# Side-chain swaps in a nanobody against SlyA

The target was the transcriptional regulator SlyA from Alphaproteobacteria.

Target sequence: MTRTAKDHIDTDQADQGPKLGNITSYLLNRIVHRYNQSVKADIKGAGLTTVATRIIVSLKVYGQMTVNELCVHAIAEQPAMSRALDKLEAEGRITRRVSEEDSRSRVVELTESGAALYEQVWPVLTGANETMLKGLSSEDREALQRILMTVLKNIRKNPI

Starting nanobody, numbered sequentially along the chain: EVQLVESGGGVVQPGGSLRLSCAASGFTLSKYAMSWVRQAPGKGPEWVSSIFANINTTMYADSVKGRFTISRDNSKNTLYLQMNSLRPEDTALYYCAKDRGFGEYWDRSSQGTLVTVSS

Folding the sequences together gives this model.
Amino acid sequence: MTRTAKDHIDTDQADQGPKLGNITSYLLNRIVHRYNQSVKADIKGAGLTTVATRIIVSLKVYGQMTVNELCVHAIAEQPAMSRALDKLEAEGRITRRVSEEDSRSRVVELTESGAALYEQVWPVLTGANETMLKGLSSEDREALQRILMTVLKNIRKNPI
Amino acid sequence: EVQLVESGGGVVQPGGSLRLSCAASGFTLSKYAMSWVRQAPGKGPEWVSSIFANINTTMYADSVKGRFTISRDNSKNTLYLQMNSLRPEDTALYYCAKDRGFGEYWDRSSQGTLVTVSS
């Protein structure tokens, strides 16, 4: 009987009506939401919002960054970024200065106090990431990273 | 004026070693994450290794782990890449860059240094 060959090819395509979980963008939205919820209490316990956490981590890892670069890394628009930087600066977590390379740009730097917050939250973030990836082989994890970067490149607007 | 000058490339047999240098001027290298990037003939840029700002945490592409070591000497404002157990597929133009967190976008502001691995 030809059922197996039909089930392998035609059934997969024909039976793939619109389950929202099978639409990549909907799946990604659910993954991001669940991940953010899983770390929410701990980053708030450190006195940080999601945007502020991303600022702290980005500065710790990459060093000094412009405000525009931080908007990309923290996934924040200028008004939200400005408010987050104002708060972090008032709390002594960052400093800002005019860029020596471009007087129209400001460069943000992490203080020692800000670096201490990084040490508090980084294990929470990496632990949550490991939980999310549990059960995947190293080969699958590498493939996932490669695939996600390809998808991102197809839609991103910022070269950085 | 910001400059990055790479050196130390050359021709070496498979299994050999080279040490690449990247001398920085016009900025303090240790205040930025820095990366080595390579571009093989006919291919696009490939990230090789990074060293993070404010900490000495390092990362490596899977293809070079265990063979390459990134380091820096802050007193000389210089980044290094020690390359051991070289393979023909390591043949490429190597250059350093500030790592802005989007590794596929590499702003090459220097000539790089050519590494050729052939028998």
């Amino acid at each position: 009987m030809t059922r197996t060959a039909k089930d392998h090819i035609d059934t997969d395509q024909a039976d793939q009506g619109p389950k929202l979980g099978n639409i990549t963008s909907y799946l990604l939205n659910r993954i991001v939401h669940r991940y953010n919820q899983s770390v929410k209490a701990d980053i708030k316990g450190a006195g940080l919002t999601t945007v502020a956490t991303r600022i702290i981590v980005s500065l710790k890892v990459y060093g000094q960054m412009t405000v525009n670069e931080l908007c990309v890394h923290a996934i924040a628009e200028q008004p939200a970024m400005s408010r987050a930087l104002d708060k972090l600066e008032a709390e002594g977590r960052i400093t800002r200065r005019v860029s020596e390379e471009d007087s129209r740009s400001r460069v943000v730097e992490l203080t020692e106090s800000g670096a201490a917050l990084y040490e508090q939250v980084w294990p929470v973030l990496t632990g949550a990431n490991e939980t999310m990836l549990k059960g995947l082989s190293s080969e699958d994890r590498e493939a996932l990273q490669r695939i996600l970067m390809t998808v991102l490149k197809n839609i991103r607007k910022n070269p950085i | 004026e910001v400059q990055l000058v790479e050196s130390g490339g050359g021709v070496v047999q498979p299994g050999g070693s080279l040490r690449l240098s990247c001398a920085a001027s016009g900025f303090t290298l240790s205040k930025y994450a820095m990366s080595w990037v390579r571009q093989a003939p006919g291919k696009g840029p490939e990230w090789v290794s990074s060293i993070f700002a404010n900490i000495n945490t390092t990362m490596y592409a899977d293809s070079v782990k265990g063979r390459f070591t990134i380091s820096r000497d802050n007193s000389k404002n210089t980044l290094y890449l020690q390359m051991n157990s070289l393979r023909p597929e390591d043949t490429a133009l190597y250059y350093c860059a500030k790592d802005r967190g989007f590794g596929e976008y590499w702003d090459r502001s220097s000539q790089g240094t050519l590494v050729t691995v052939s028998s």

All structures and binding changes described here were computational predictions, not observations.

## Candidate 1

The starting nanobody, the first baseline, received isoleucine in place of Tyr32, arginine in place of both Gly101 and Glu104, and phenylalanine in place of Tyr105. It underperformed badly in silico. No reliable pose emerged, but Glu104 had formed a salt bridge with target Arg156, so reversing its charge may have turned attraction into repulsion.

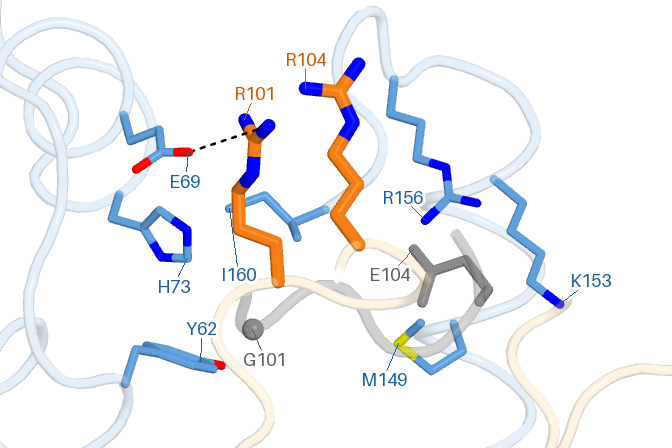
Arginine in place of Gly101 and Glu104 near target His73 and Arg156, with old side chains gray, new ones orange and target residues blue. The close-ups each come from a single predicted structure, whose polar contacts are dashed; a bond that most other predictions lack is treated as absent in the text.

## Candidate 2

With lysine in place of Gly101, methionine in place of Phe102 and leucine in place of Tyr105, the modelled interaction got much weaker. The lost rings had rested against target Val72, His73, Pro159 and Ile160. Their flexible replacements perhaps covered that surface poorly, though the pose was too uncertain to tell.

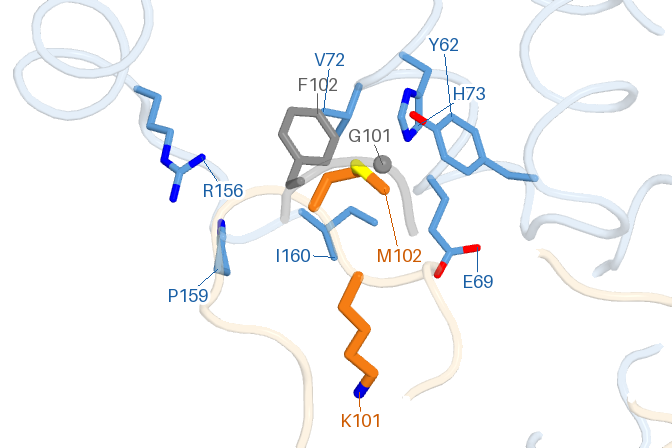
Methionine in place of Phe102 and lysine in place of Gly101, overlaid on the baseline pose near target Val72 and His73.

## Candidate 3

Leucine in place of Lys31 and tryptophan in place of both Asn54 and Glu104 had a strongly negative predicted effect. The binder could not be placed confidently. Tryptophan could not preserve the salt bridge to target Arg156, and might have crowded target Leu59 and Lys60, which Asn54 had only grazed.

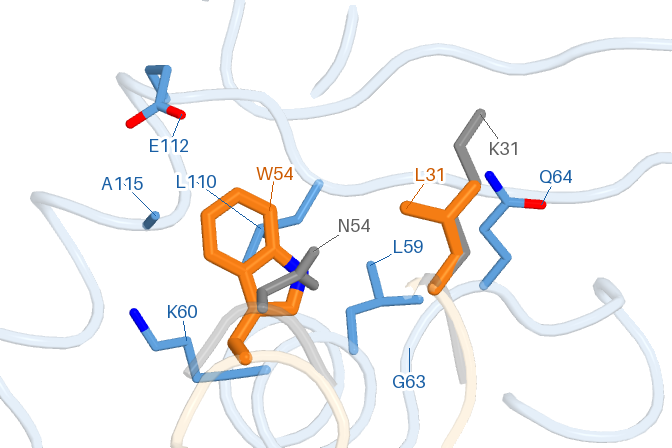
Tryptophan in place of Asn54 and leucine in place of Lys31, near target Leu59, Lys60 and Gln64.

## Candidate 4

This candidate carried leucine in place of Lys31, tryptophan in place of Tyr32, tyrosine in place of Phe52 and methionine in place of Arg100. It greatly underperformed in silico, leaving no dependable pose. One possible cost was Arg100's salt bridge with target Glu69, which neutral methionine could not form.

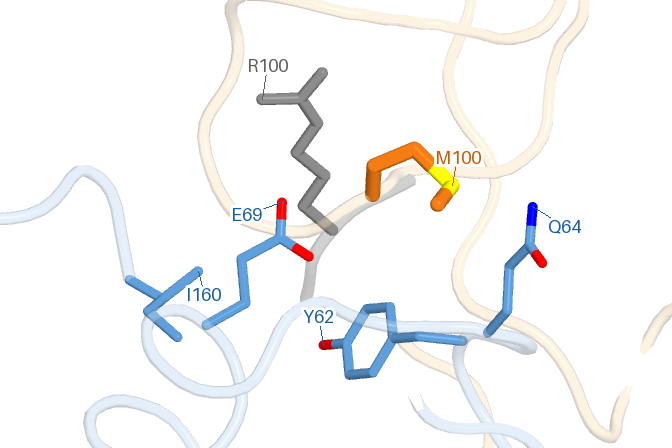
Methionine in place of Arg100, near target Tyr62 and Glu69.

## Candidate 5

Leucine went in place of Lys31, isoleucine in place of Ala33 and glycine in place of Phe52. The modelled interaction weakened sharply, and the pose was unresolved. Glycine removed the ring that had lain against target Val61, while branched isoleucine may have disturbed the backbone hydrogen bond to target Tyr62.

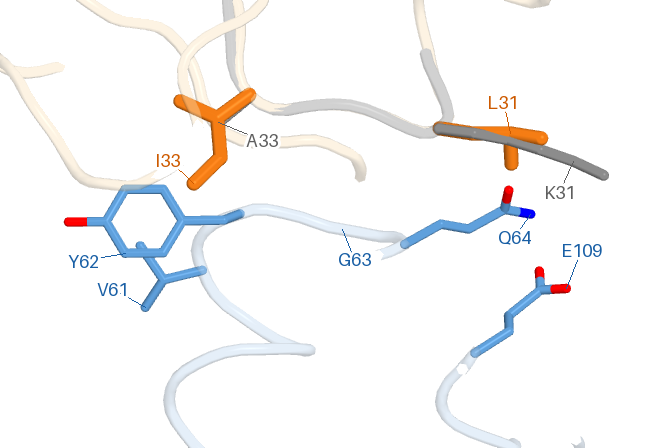
Leucine in place of Lys31 and isoleucine in place of Ala33, overlaid on the baseline pose near target Tyr62 and Gln64.

## Candidate 6

The swaps were arginine in place of Phe52, glycine in place of Ala53, asparagine in place of Gly101 and leucine in place of Tyr105. The predicted effect was heavily negative. Phe52 and Ala53 had met target Val61 and Tyr62; charge and flexibility plausibly suited that patch poorly, but no trustworthy pose confirmed this.

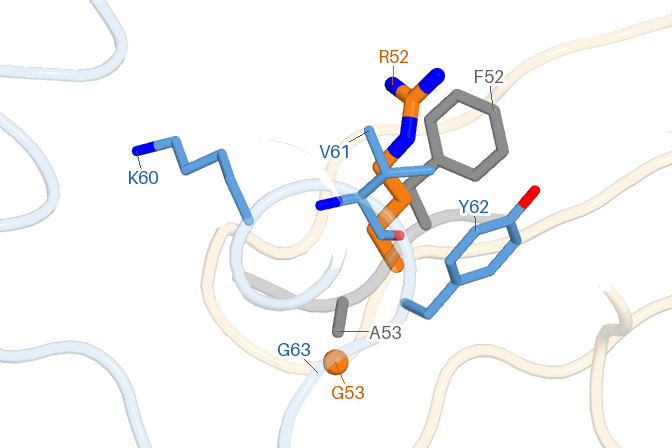
Glycine in place of Ala53 and arginine in place of Phe52, near target Val61 and Tyr62.

## Candidate 7

With asparagine in place of Lys98, arginine in place of Gly101 and alanine in place of Tyr105, the nanobody underperformed severely in silico. Its placement was uncertain, but it lacked both the charge that had paired with target Glu101 and the ring that had covered target Pro159.

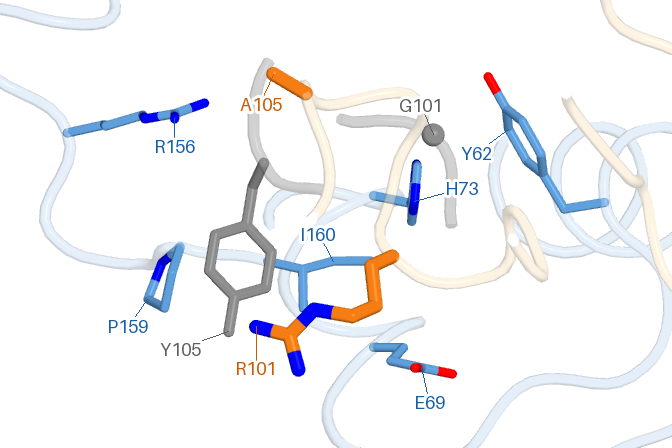
Arginine in place of Gly101 and alanine in place of Tyr105, overlaid on the baseline pose near target His73 and Pro159.

## Candidate 8

Histidine in place of Tyr32, leucine in place of Ala33 and isoleucine in place of Asp99 made the modelled interaction weaker. The aliphatic side chains added packing against target Val61 and Tyr62. However, the pose shifted, and hydrogen bonds vanished from binder position 32 to target Gln64 and from binder Ala53 to target Val61. Extra bulk apparently came at the expense of alignment.

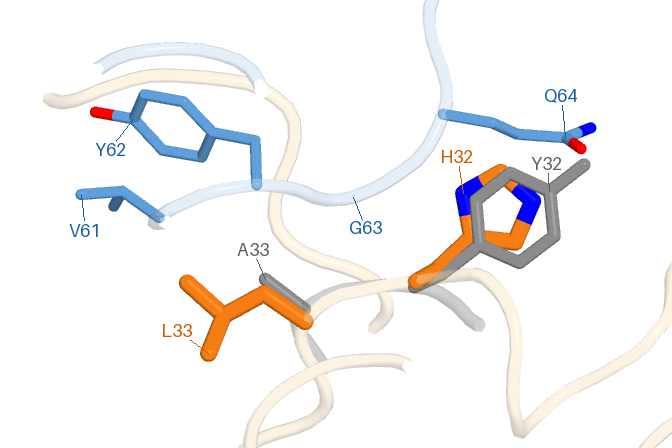
Leucine in place of Ala33 and histidine in place of Tyr32, near target Val61, Tyr62 and Gln64.

## Candidate 9

The swaps were phenylalanine in place of Tyr32, aspartate in place of Ile55 and lysine in place of Arg100. This candidate outperformed the baseline in silico and replaced it, carrying all three forward.

Where isoleucine had merely leaned on target Lys60, Asp55 formed a salt bridge. Lys100 kept the links to target Glu69 and His73, adding packing against the former, while Phe32 stayed against target Gln64 without a hydrogen bond. The new charge pair was a plausible contributor, although no swap was tested alone.

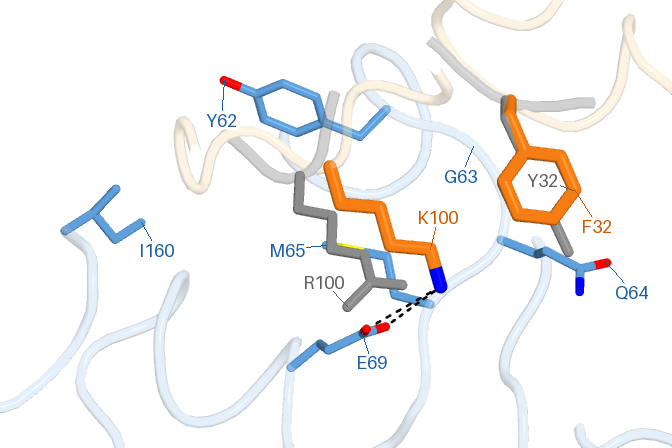
Lysine in place of Arg100 and phenylalanine in place of Tyr32, near target Gln64 and Glu69.

## Candidate 10

The new baseline received tyrosine in place of Phe32, phenylalanine in place of Asp55, and leucine in place of both Phe102 and Glu104. The predicted effect was strongly negative. Tyr32 regained its hydrogen bond to target Gln64, and Leu102 retained most of the ring's contacts. Losing the salt bridges to target Lys60 and Glu109 and the backbone bond to target Val61 probably mattered more.

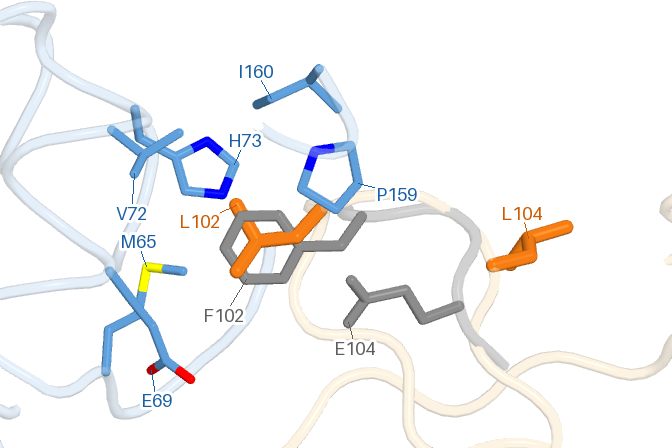
Leucine in place of Phe102 and Glu104, with target Val72, His73 and Ile160.

## Candidate 11

With glutamine in place of both Phe32 and Asn54, and tryptophan in place of Lys100, the modelled interaction got far weaker. The glutamines made hydrogen bonds to target Gln64 and Tyr118, and tryptophan settled against the patch around target Val72. These gains apparently could not offset a shifted pose lacking the salt bridge to target Glu69 and binder Phe52's contact with target Val61.

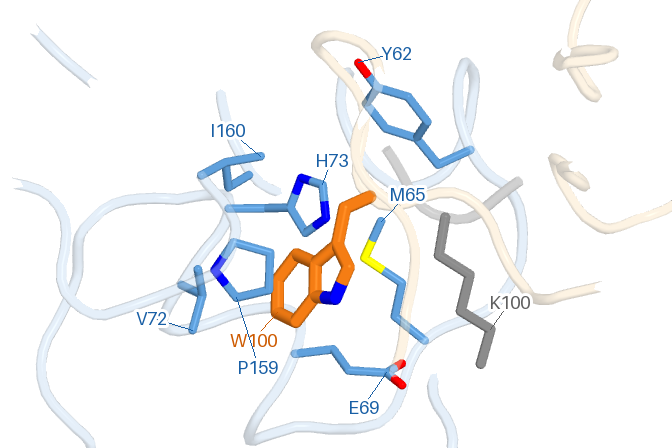
Tryptophan in place of Lys100, near target Glu69, Val72 and His73.

## Candidate 12

Tyrosine went in place of Ala53, tryptophan in place of Asp99 and histidine in place of Lys100. The candidate underperformed by a wide margin in silico and gave no credible pose. Large rings may have crowded target Val61 and Tyr62, and mostly neutral histidine was probably a poor partner for target Glu69.

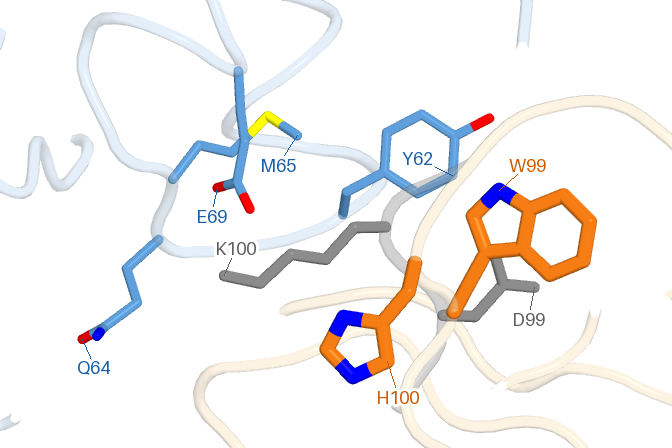
Histidine in place of Lys100 and tryptophan in place of Asp99, overlaid on the baseline pose near target Tyr62 and Glu69.

## Candidate 13

Leucine in place of Phe52, phenylalanine in place of Asp55 and arginine in place of Lys100 had a large negative predicted effect. Leu52 still touched target Val61, and Arg100 still paired with target Glu69. As in candidate 10, the likely costs were the lost salt bridge to target Lys60 and backbone bond to target Val61.

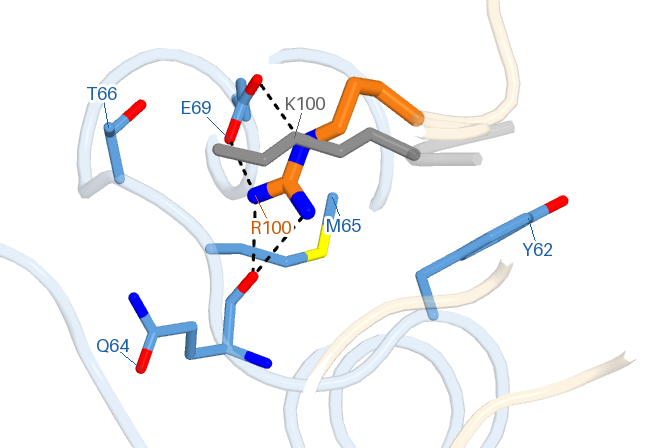
Arginine in place of Lys100, near target Gln64 and Glu69.

## Candidate 14

This candidate had methionine in place of Phe32, glycine in place of Asp55 and leucine in place of Asp99. The modelled interaction weakened greatly. Met32 stayed against target Gln64 and Leu99 pressed on target Tyr62, but Gly55 let go of target Lys60, and binder Phe102 left target Glu69, Val72 and His73 for Met149. New nonpolar contact seemingly did not repay those losses.

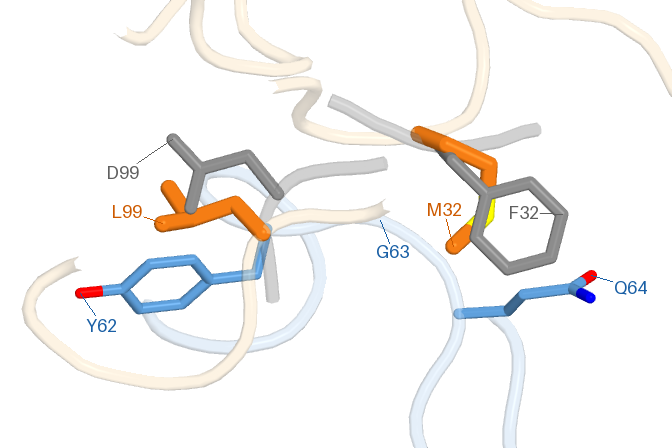
Methionine in place of Phe32 and leucine in place of Asp99, near target Tyr62 and Gln64.

## Candidate 15

The swaps were tyrosine in place of Phe32, methionine in place of Phe52, tryptophan in place of Asp55 and arginine in place of Lys100. In silico, the candidate underperformed heavily, with no reliable pose. Tyr32 and Arg100 had been accommodated in the starting design, so suspicion fell more on the swaps facing target Lys60 and Val61.

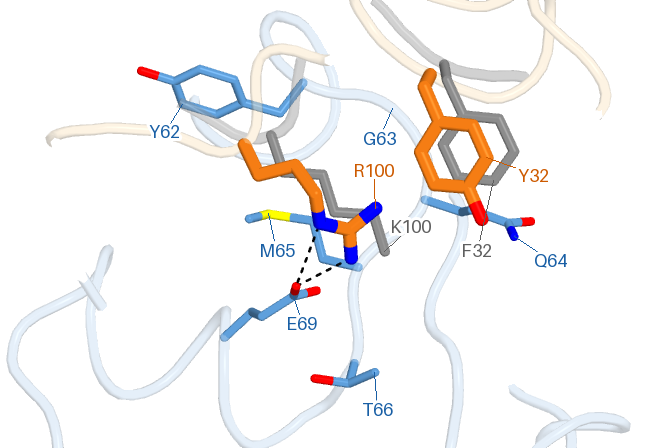
Arginine in place of Lys100 and tyrosine in place of Phe32, near target Gln64 and Glu69.

## Candidate 16

With tyrosine in place of Ser30, glycine in place of Asn54, arginine in place of Lys98 and phenylalanine in place of Trp106, the modelled interaction got much stronger. All four swaps entered the baseline.

Among them, only Arg98 contacted the target steadily, preserving the salt bridge to its Glu101. Elsewhere, binder Val2 regained contact with that glutamate, and binder Lys100 hydrogen-bonded to the backbone of target Gln64. Binder Phe102 gained a backbone hydrogen bond to target Tyr62 while losing some packing. The swaps may have reshaped the loops, since their own contacts did not explain the gain.

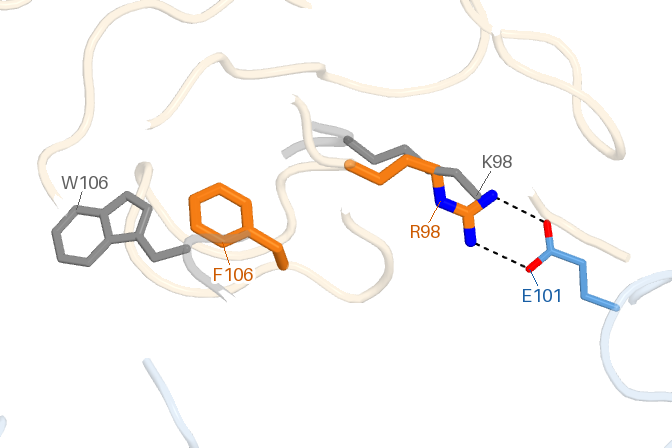
Arginine in place of Lys98 and phenylalanine in place of Trp106, with target Glu101.

## Candidate 17

Asparagine went in place of Phe27, tyrosine in place of Lys31 and arginine in place of Lys100. The predicted effect was sharply negative. Asn27 gained a hydrogen bond to target Glu101, and Arg100 kept its salt bridge. Tyr31, however, lost lysine's backbone bond to target Gln64 and salt bridge to target Glu109, perhaps the main cost.

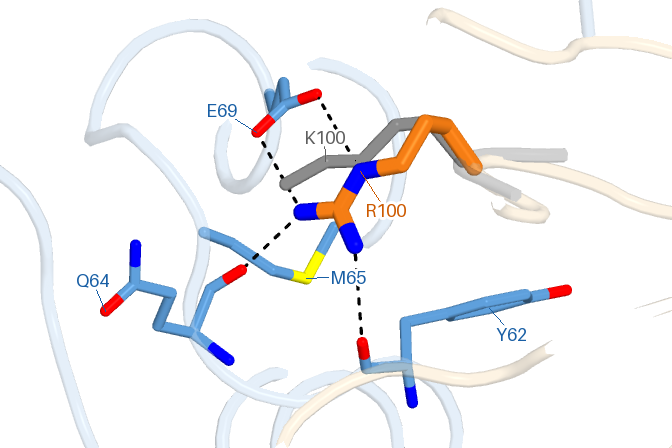
Arginine in place of Lys100, near target Tyr62, Gln64 and Glu69.

## Candidate 18

This candidate carried proline in place of Gly26, isoleucine in place of Arg98, threonine in place of Asp99 and arginine in place of Glu104. It greatly underperformed in silico. Ile98 lost the pairing with target Glu101. Glu104 had bridged to target Lys153 and Arg156, whereas Arg104 put a like charge beside that lysine. Poorer charge matching was the likely explanation.

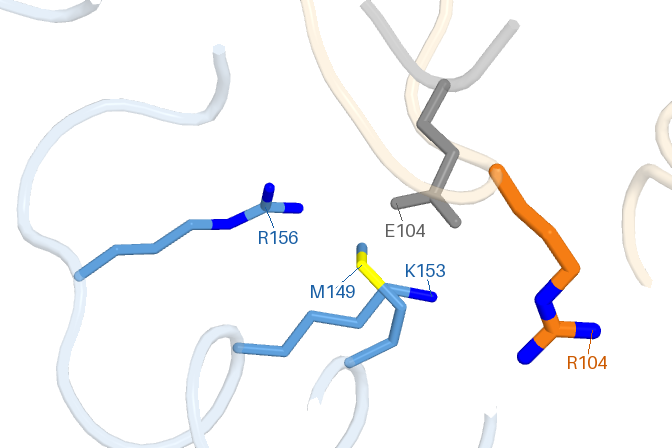
Arginine in place of Glu104, near target Lys153 and Arg156.

## What the predictions favored

Candidate 16 was the best overall, far outperforming the starting nanobody in silico with a confidently modelled interface.

Final sequence: EVQLVESGGGVVQPGGSLRLSCAASGFTLYKFAMSWVRQAPGKGPEWVSSIFAGDNTTMYADSVKGRFTISRDNSKNTLYLQMNSLRPEDTALYYCARDKGFGEYFDRSSQGTLVTVSS

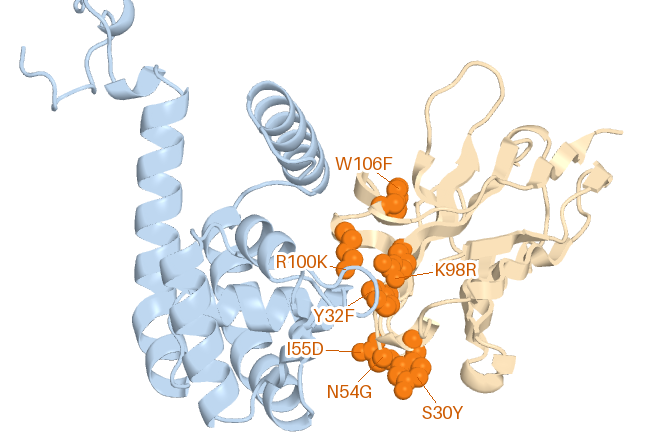
The final complex, with the target pale blue, the binder pale orange and side chains that differ from the start as orange spheres.

The predictions favored a binder whose backbone at positions 31, 33 and 53 hydrogen-bonded to target Gln64, Tyr62 and Val61, respectively. The best design kept small alanines at 33 and 53, with phenylalanines at 32 and 52 supplying the packing.

Around this core, they favored complementary charges: binder Lys31 for target Glu109, Asp55 for target Lys60, Arg98 for target Glu101, Lys100 for target Glu69, and Glu104 for target Lys153 and Arg156. Binder Gly101, Phe102 and Tyr105 were also retained, the last two contacting target Tyr62 and Pro159.

Because swaps always came in groups, these individual preferences remained inferences. On that evidence, the predictions argued against trading charged partners for hydrophobic side chains, reversing the charge at binder position 104, or adding bulk at binder positions 33, 53 and 101.